The target is the SseB protein N-terminal domain-containing protein from Streptomyces.

Target sequence: MPVVDEVAAGRRGFARLLGEFRRAAVLVPFDAQGSLWTADFNGVRWICAFSDEEALSRFAHAQQDAGREWEYRTVLGARLLDVMVPMLPGPAGVALDAGSDEGMLFPPVEGVVPEAAVVDLGGTR

Starting nanobody, numbered sequentially along the chain: QLQLVESGGGLVQAGGSMRLSCAASNNIIMYTMGWHRQAPGKQRELVAKIDALGFDYADSVKGRFTISRDNTKNTVYLQMNSLKVEDTAVYYCAALYFGRSDPYWGQGTQVTVSS

Here is the predicted structure of the unmutated complex.
């Protein structure tokens, strides 16, 4: 049953990455109005978070050919998932290091965000 | 630049099965991965897609085709069962990065279903 081992390994790998993220301090960009930089993708609003300034700069260049100065705050990953995601209307998650080949998505599912923020994301449309 | 390498296409009799693979040159976690197909004289159409949120299928293949992925191997699969002559097409692997609208495409692989 090789498929069973792969599923179990994948689950353990994600759990480790989630724990690391929750303990990490990440950069969260805000616009001039104080609104979080979010991206809508596949019916979910994703808070954009970055591991360092180089990652943020890379994303900014990819999205908006930058001459713009971004404001950002340092936020704990756990605070993003436990506090900030539930404050957004509708389904929300966190995208870490978008624009990178090593980025990660933390979706609004059981075990990732508080129960009140969990949504049903089975096969859509 | 993400590169996609497809394999598994060929000739099969109606009612048969075939499995397509698409190996990506890099991590696919941030991508929506998909299979599209184009039959002669027709537009390319989405067959199946998969991302971190779930999967979806064209109505014409539901119950017969299964998309899956193995992130540790950066590979996406399309298991095609109960094949019909109308499934004959060139099948393309596609990868769309988070937030983008311009996918990467594989070279395509021919699937021919004979009656």
């Amino acid at each position: 049953m090789p498929v069973v081992d792969e599923v179990a390994a994948g689950r353990r790998g994600f759990a480790r990455l989630l724990g690391e993220f929750r303990r990490a301090a990440v950069l969260v960009p805000f616009d001039a109005q104080g609104s979080l930089w979010t991206a809508d993708f596949n019916g979910v609003r994703w808070i954009c978070a970055f591991s360092d300034e180089e990652a943020l700069s890379r994303f900014a260049h990819a999205q908006q050919d930058a001459g713009r100065e971004w404001e950002y705050r340092t936020v704990l990953g756990a605070r993003l998932l436990d506090v900030m995601v539930p404050m957004l209307p509708g389904p929300a998650g966190v995208a870490l290091d978008a624009g990178s080949d090593e980025g990660m998505l933390f979706p609004p599912v059981e075990g990732v965000v508080p129960e009140a923020a969990v949504v049903d994301l089975g096969g859509t449309r | 630049q993400l590169q996609l390498v497809e394999s598994g296409g060929g000739l099969v009799q109606a009612g048969g099965s075939m499995r397509l693979s698409c190996a990506a040159s890099n991590n696919i976690i941030m991508y929506t991965m998909g299979w599209h197909r184009q039959a002669p004289g027709k537009q390319r159409e989405l067959v199946a897609k998969i991302d971190a949120l779930g999967f979806d299928y064209a109505d014409s293949v539901k119950g017969r085709f299964t998309i899956s992925r193995d992130n540790t191997k950066n590979t996406v699969y399309l298991q095609m069962n109960s094949l019909k002559v109308e499934d004959t097409a060139v099948y393309y692997c596609a990868a769309l990065y988070f937030g983008r609208s311009d996918p990467y495409w594989g070279q395509g692989t021919q699937v021919t279903v004979s009656s």

The structures and binding outcomes here are all predictions, with no experimental measurements behind them.

Problem: What happens when we change the binder's Gly99 to Leu, in CDR3?

Solution: The modelled interaction gets much stronger. Glycine only grazes the target's Phe41, whereas leucine rests against Ala39, Phe41 and Phe59, probably filling a hydrophobic space that was left open. Elsewhere, binder Asp56 gains contact with target Thr124, and binder Phe98 loses contact with Ala39. This becomes the working design.

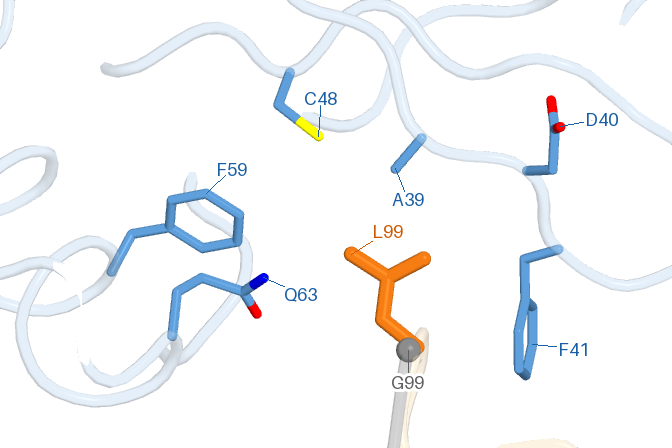
Gly99 to Leu beside target Ala39, Phe41 and Phe59, with the old residue in gray, the new one in orange and the target's residues in blue. Each close-up shows one of several predicted models, with close polar atoms joined by dashes; a bond that most other predictions lack is treated as absent in the text.

Problem: How does Ala52 to Leu, in CDR2, compare with the working design?

Solution: It is predicted to bind worse. Both side chains lie against the target's Leu105, so the extra bulk finds no new partner. Crowding is possible, though the contacts do not establish a cause. Ala52 stays.

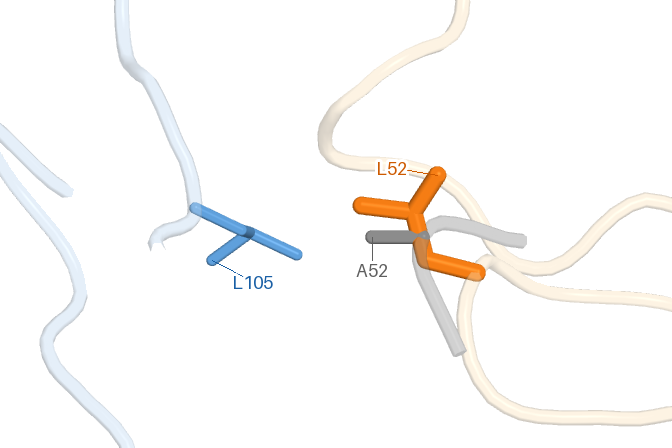
Ala52 to Leu, next to target Leu105.

Problem: What do you expect from Tyr97 to Glu, in CDR3?

Solution: This design is far less likely to bind, by the model. Tyrosine lies against the target's Gly99 and hydrogen-bonds to the backbone of Gly99 and Ser100. Glutamate merely brushes target Phe41 and Gly99, and binder Asp56 parts from Thr124. Losing the ring and its hydrogen bonds probably loosens the hold on this target loop, so Tyr97 is kept.

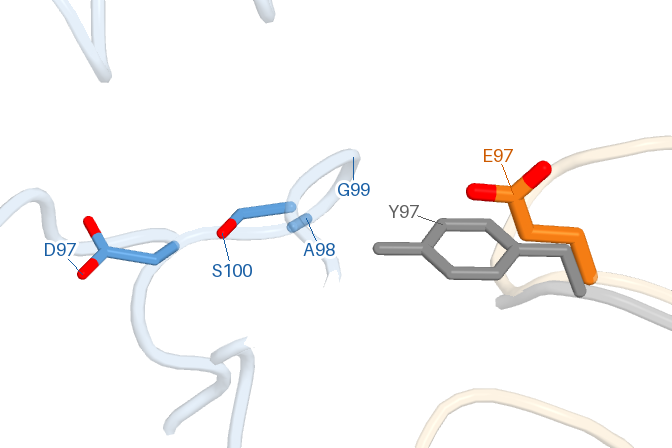
Tyr97 to Glu, with the target loop from Asp97 to Ser100.

Problem: Suppose we change Leu99 to Phe in CDR3. What follows?

Solution: We get what is expected to be a much weaker binder. Leucine fits against target Ala39, Phe41 and Phe59, but with phenylalanine the binder cannot be placed reliably. Since glycine also ranks below leucine, the site seems to suit a hydrophobic side chain of moderate size. Leu99 remains.

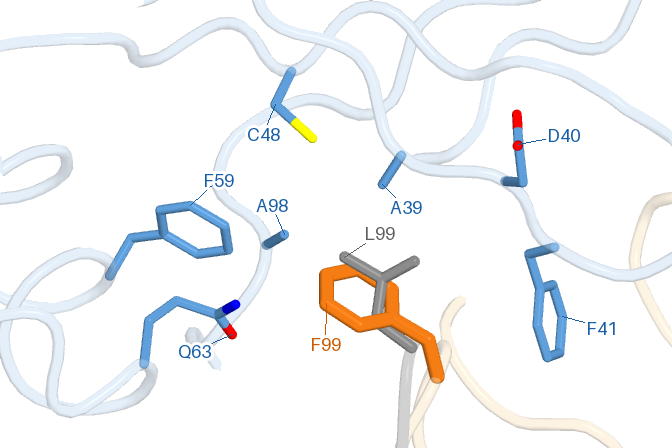
Leu99 to Phe among target Ala39, Phe41, Cys48 and Phe59.

Problem: Still in CDR3, what is the effect of Leu96 to Ala?

Solution: The design is predicted to bind more weakly, and Leu96 stays. Leucine leans on the target's Phe41, while alanine, probably too short to reach, has no consistent partner. The hydrogen bond from binder Thr32 to target Asn42 also goes, and binder Phe55 takes over from Asp56 in touching target Thr124.

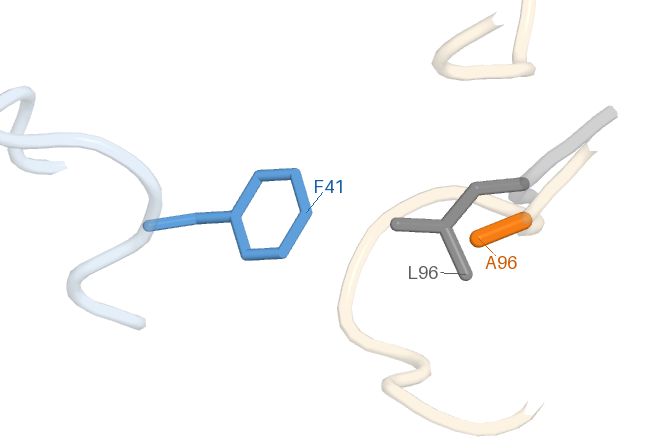
Leu96 to Ala, beside target Phe41.

Problem: Where does the CDR3 replacement Tyr97 to Pro rank?

Solution: Predicted binding is far worse. No dependable bound arrangement emerges, so we cannot assign contacts to proline. It lacks the aromatic ring and hydroxyl that tyrosine offers to target Gly99 and Ser100, and its restricted backbone may also distort CDR3. The replacement is dropped.

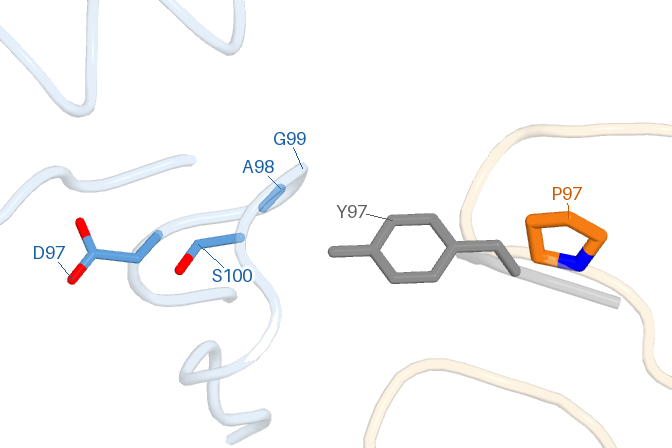
Tyr97 to Pro, near target Asp97, Ala98, Gly99 and Ser100.

Problem: And Tyr97 to Ser, at the same position?

Solution: By the model, this one is also much less likely to bind, and its placement on the target is uncertain. Serine has a hydroxyl, but holds it close to the main chain. The contacts with target Gly99 and Ser100 plausibly depend on tyrosine's reach and flat surface as well, and we keep Tyr97.

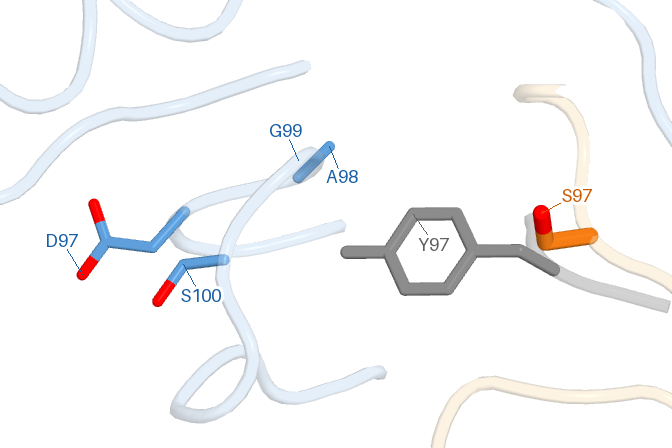
Tyr97 to Ser, laid onto the earlier design's pose, with target Asp97 to Ser100.

Problem: Turning to CDR1, what does Ile29 to Asn do?

Solution: The design is predicted to bind more tightly. Both residues touch the target's Met104, so the local contacts do not explain the gain. Farther off, binder Ala52 meets target Pro107 and binder Leu53 meets Pro108, while binder Asp56 leaves Thr124, which may reflect a small shift in how the nanobody sits. Asn29 joins Leu99 in the working design.

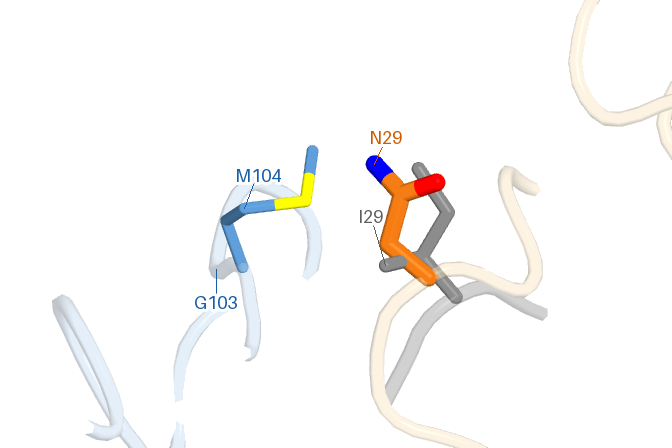
Ile29 to Asn, alongside target Gly103 and Met104.

Problem: How does the binder respond to Thr32 to Gln, also in CDR1?

Solution: The modelled interaction is about unchanged. Threonine hydrogen-bonds to the target's Asn42, and the longer glutamine hardly touches it. That bond appears dispensable, perhaps because binder Asp51 also bonds to Asn42. Thr32 is retained.

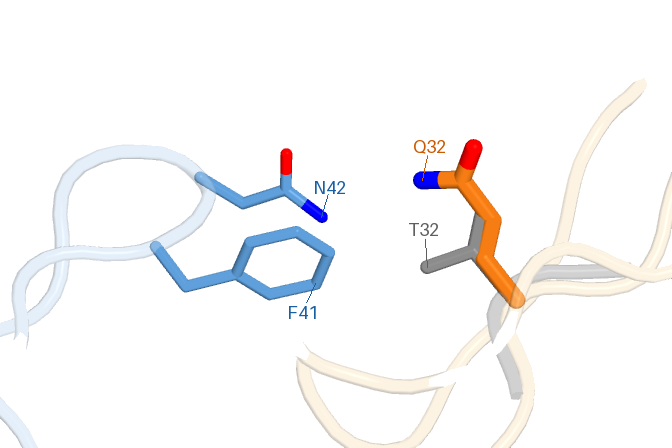
Thr32 to Gln, with target Phe41 and Asn42.

Problem: What would you predict for Phe98 to Leu, in CDR3?

Solution: The modelled interaction gets much weaker. Phenylalanine nestles among target Phe41, Trp46, Cys48, Ala95, Ala98 and Leu105, whereas the leucine design has no trustworthy position on the target. Leucine is hydrophobic too, but probably cannot fill this aromatic-lined pocket as a broad ring does. Phe98 stays.

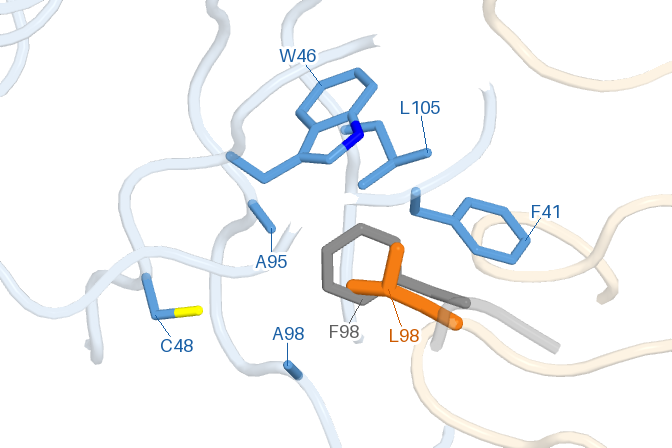
Phe98 to Leu among target Phe41, Trp46, Cys48 and Leu105.

Problem: How about Phe98 to Val?

Solution: This design is predicted to bind far more weakly. The model cannot settle on a complex, so valine's contacts are unknown. Smaller still than leucine, it would presumably leave a gap where the ring meets target Phe41 and Trp46. The working design keeps phenylalanine.

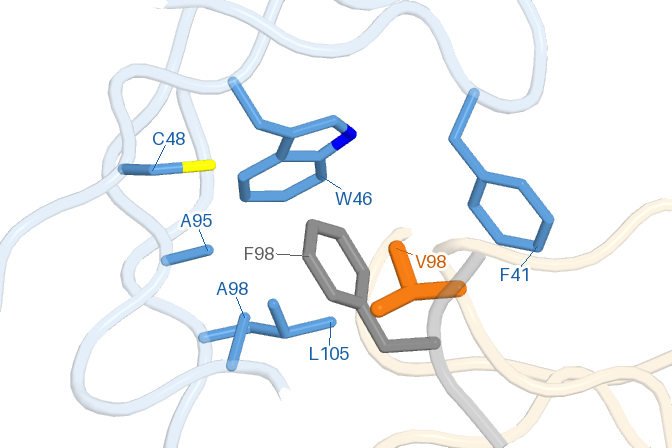
Phe98 to Val, with target Phe41, Trp46, Ala95 and Ala98.

Problem: What comes of changing Asn27 to Arg in CDR1?

Solution: Predicted binding stays about level. Asparagine hydrogen-bonds to the backbone of target Asp101, while arginine lies against Glu102 and forms a salt bridge with it. Binder Asn29 also loses touch with target Met104. The gains and losses seem to cancel, and Asn27 remains.

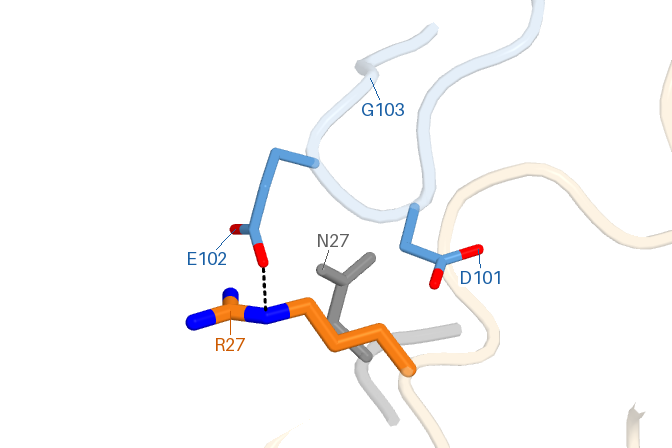
Asn27 to Arg, near target Asp101, Glu102 and Gly103.

Problem: In CDR2, which way does Leu53 to Val take the design?

Solution: It is expected to be a stronger binder. Valine keeps leucine's contacts with target Val44, Trp46 and Leu121 but gives up Pro107 and Pro108, and binder Asn26 loses contact with target Asp101. The compact side chain may sit more comfortably on this hydrophobic patch, though the contacts alone do not account for the gain. Val53 enters the working design.

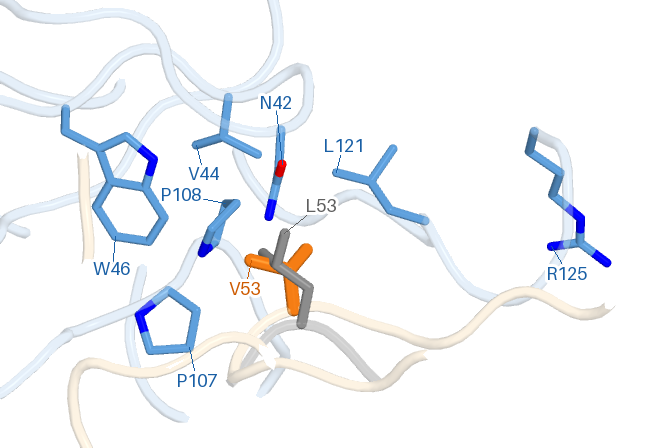
Leu53 to Val, with target Val44, Trp46, Pro107, Pro108 and Leu121.

Problem: What happens with Asp56 to Asn, farther along CDR2?

Solution: The design is about as likely to bind as before, by the model. Aspartate only skims the target's Gly123, and asparagine makes no lasting contact. The charge probably matters little at this edge of the interface. Asp56 is left in place.

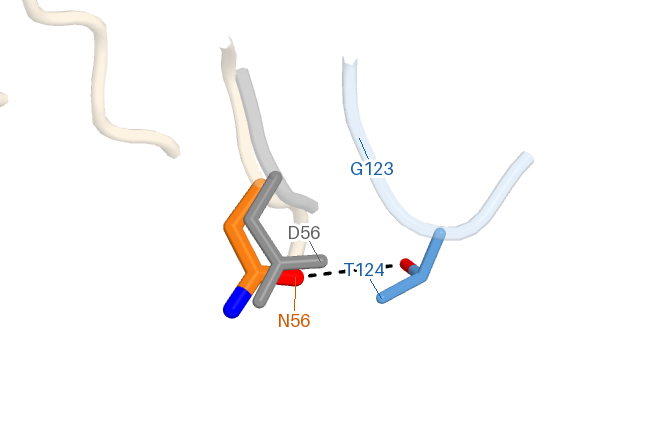
Asp56 to Asn, near target Gly123 and Thr124.

Problem: Back in CDR3, how does Tyr97 to Ile fare?

Solution: It is predicted to bind much worse and is set aside. Tyrosine's hydrogen bonds to target Gly99 and Ser100 give way to a glancing contact with Phe41, and the binder's framework Lys73 no longer rests on target Glu6. Hydrophobic bulk alone apparently cannot hold the target loop.

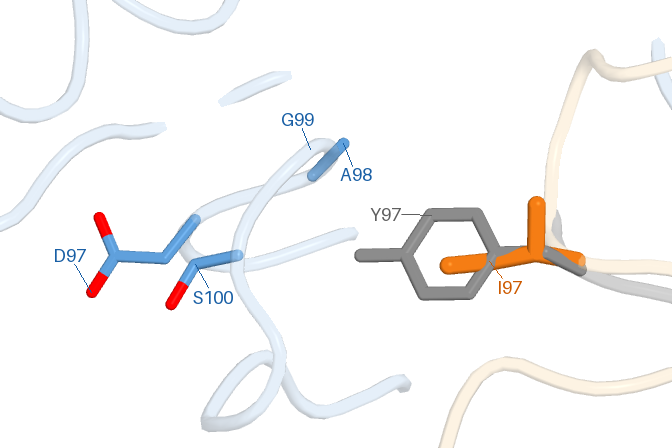
Tyr97 to Ile, beside the target stretch from Asp97 to Ser100.

Problem: What if the replacement is Tyr97 to Gln?

Solution: The modelled interaction gets weaker. Although glutamine can form hydrogen bonds, it does not reproduce those to target Gly99 and Ser100, and it scarcely reaches Phe41. Binder Val53 also loses its packing with target Val44, as does binder Lys73 with Glu6. A flexible polar chain seems a poor substitute for a hydroxyl on a rigid ring, so Tyr97 stays.

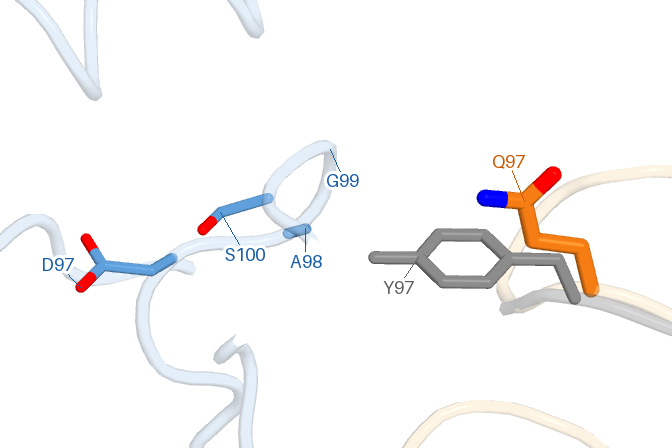
Tyr97 to Gln, with target Asp97, Ala98, Gly99 and Ser100.

Problem: Consider Gly54 to Val, in CDR2. What is the result?

Solution: The model makes this design less likely to bind. Glycine hardly meets the target's Leu121 and valine sits against it, so the contacts do not explain the decline. Glycine may allow a loop shape that a branched residue strains, and it is kept.

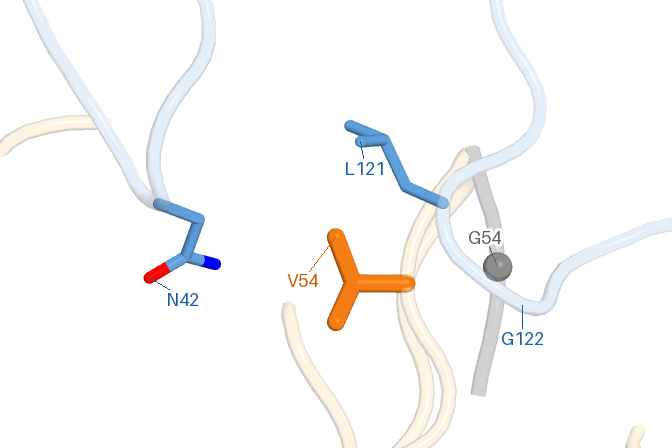
Gly54 to Val, near target Asn42, Leu121 and Gly122.

Problem: What does Asn29 to Asp, in CDR1, do to the working design?

Solution: A weaker binder is expected. Asparagine rests on target Met104, whereas aspartate only brushes Gly103, Met104 and Leu105, and binder Asn27 loses its hydrogen bond to the backbone of target Asp101. The two side chains are nearly the same shape, so repulsion from the target's acidic Asp101 and Glu102 is a plausible cause. Asn29 stays.

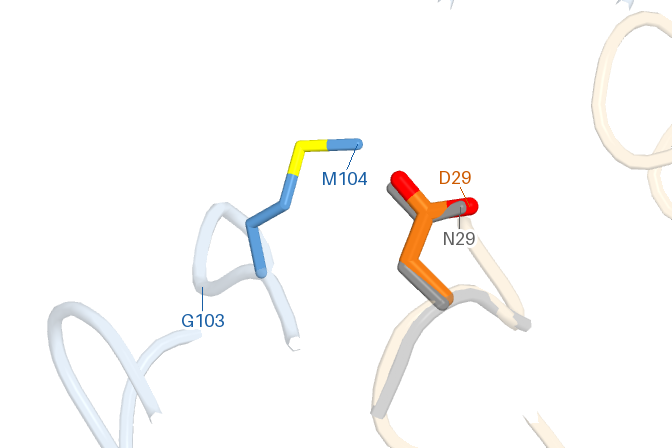
Asn29 to Asp, alongside target Gly103 and Met104.

The best design overall carries Gly99 to Leu, Ile29 to Asn and Leu53 to Val. It is predicted to bind far better than the starting nanobody, and its interface is modelled with confidence.

Final sequence: QLQLVESGGGLVQAGGSMRLSCAASNNINMYTMGWHRQAPGKQRELVAKIDAVGFDYADSVKGRFTISRDNTKNTVYLQMNSLKVEDTAVYYCAALYFLRSDPYWGQGTQVTVSS

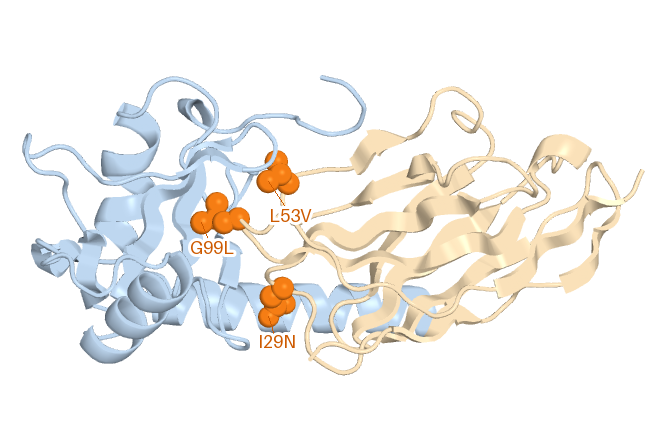
The whole final complex, with the target in pale blue, the binder in pale orange and the side chains that differ from the start as orange spheres.

What, then, does this target want from a binder? Above all, the predictions favor a CDR3 that covers the hydrophobic surface around target Phe41. That means leucine at binder position 96 to reach the ring, phenylalanine at 98 to fill the pocket lined by Phe41, Trp46 and Leu105, and leucine at 99 against Ala39 and Phe59. At binder position 97 they favor tyrosine, which hydrogen-bonds to the backbone of target Gly99 and Ser100 and outranks every alternative tried.

Around that core, the predictions favor compact CDR2 residues: Ala52, Gly54 and a Val53 that rests on target Val44, Trp46 and Leu121. In CDR1, neutral, polar Asn29 is preferred beside target Met104, which the untested binder Met30 also touches. Binder positions 27, 32 and 56 each tolerate the one replacement tried. The changes to avoid, by the model, are removing the aromatic rings at 97 and 98, shortening 96, placing glycine or phenylalanine at 99, adding bulk at 52 to 54, and putting a negative charge at 29.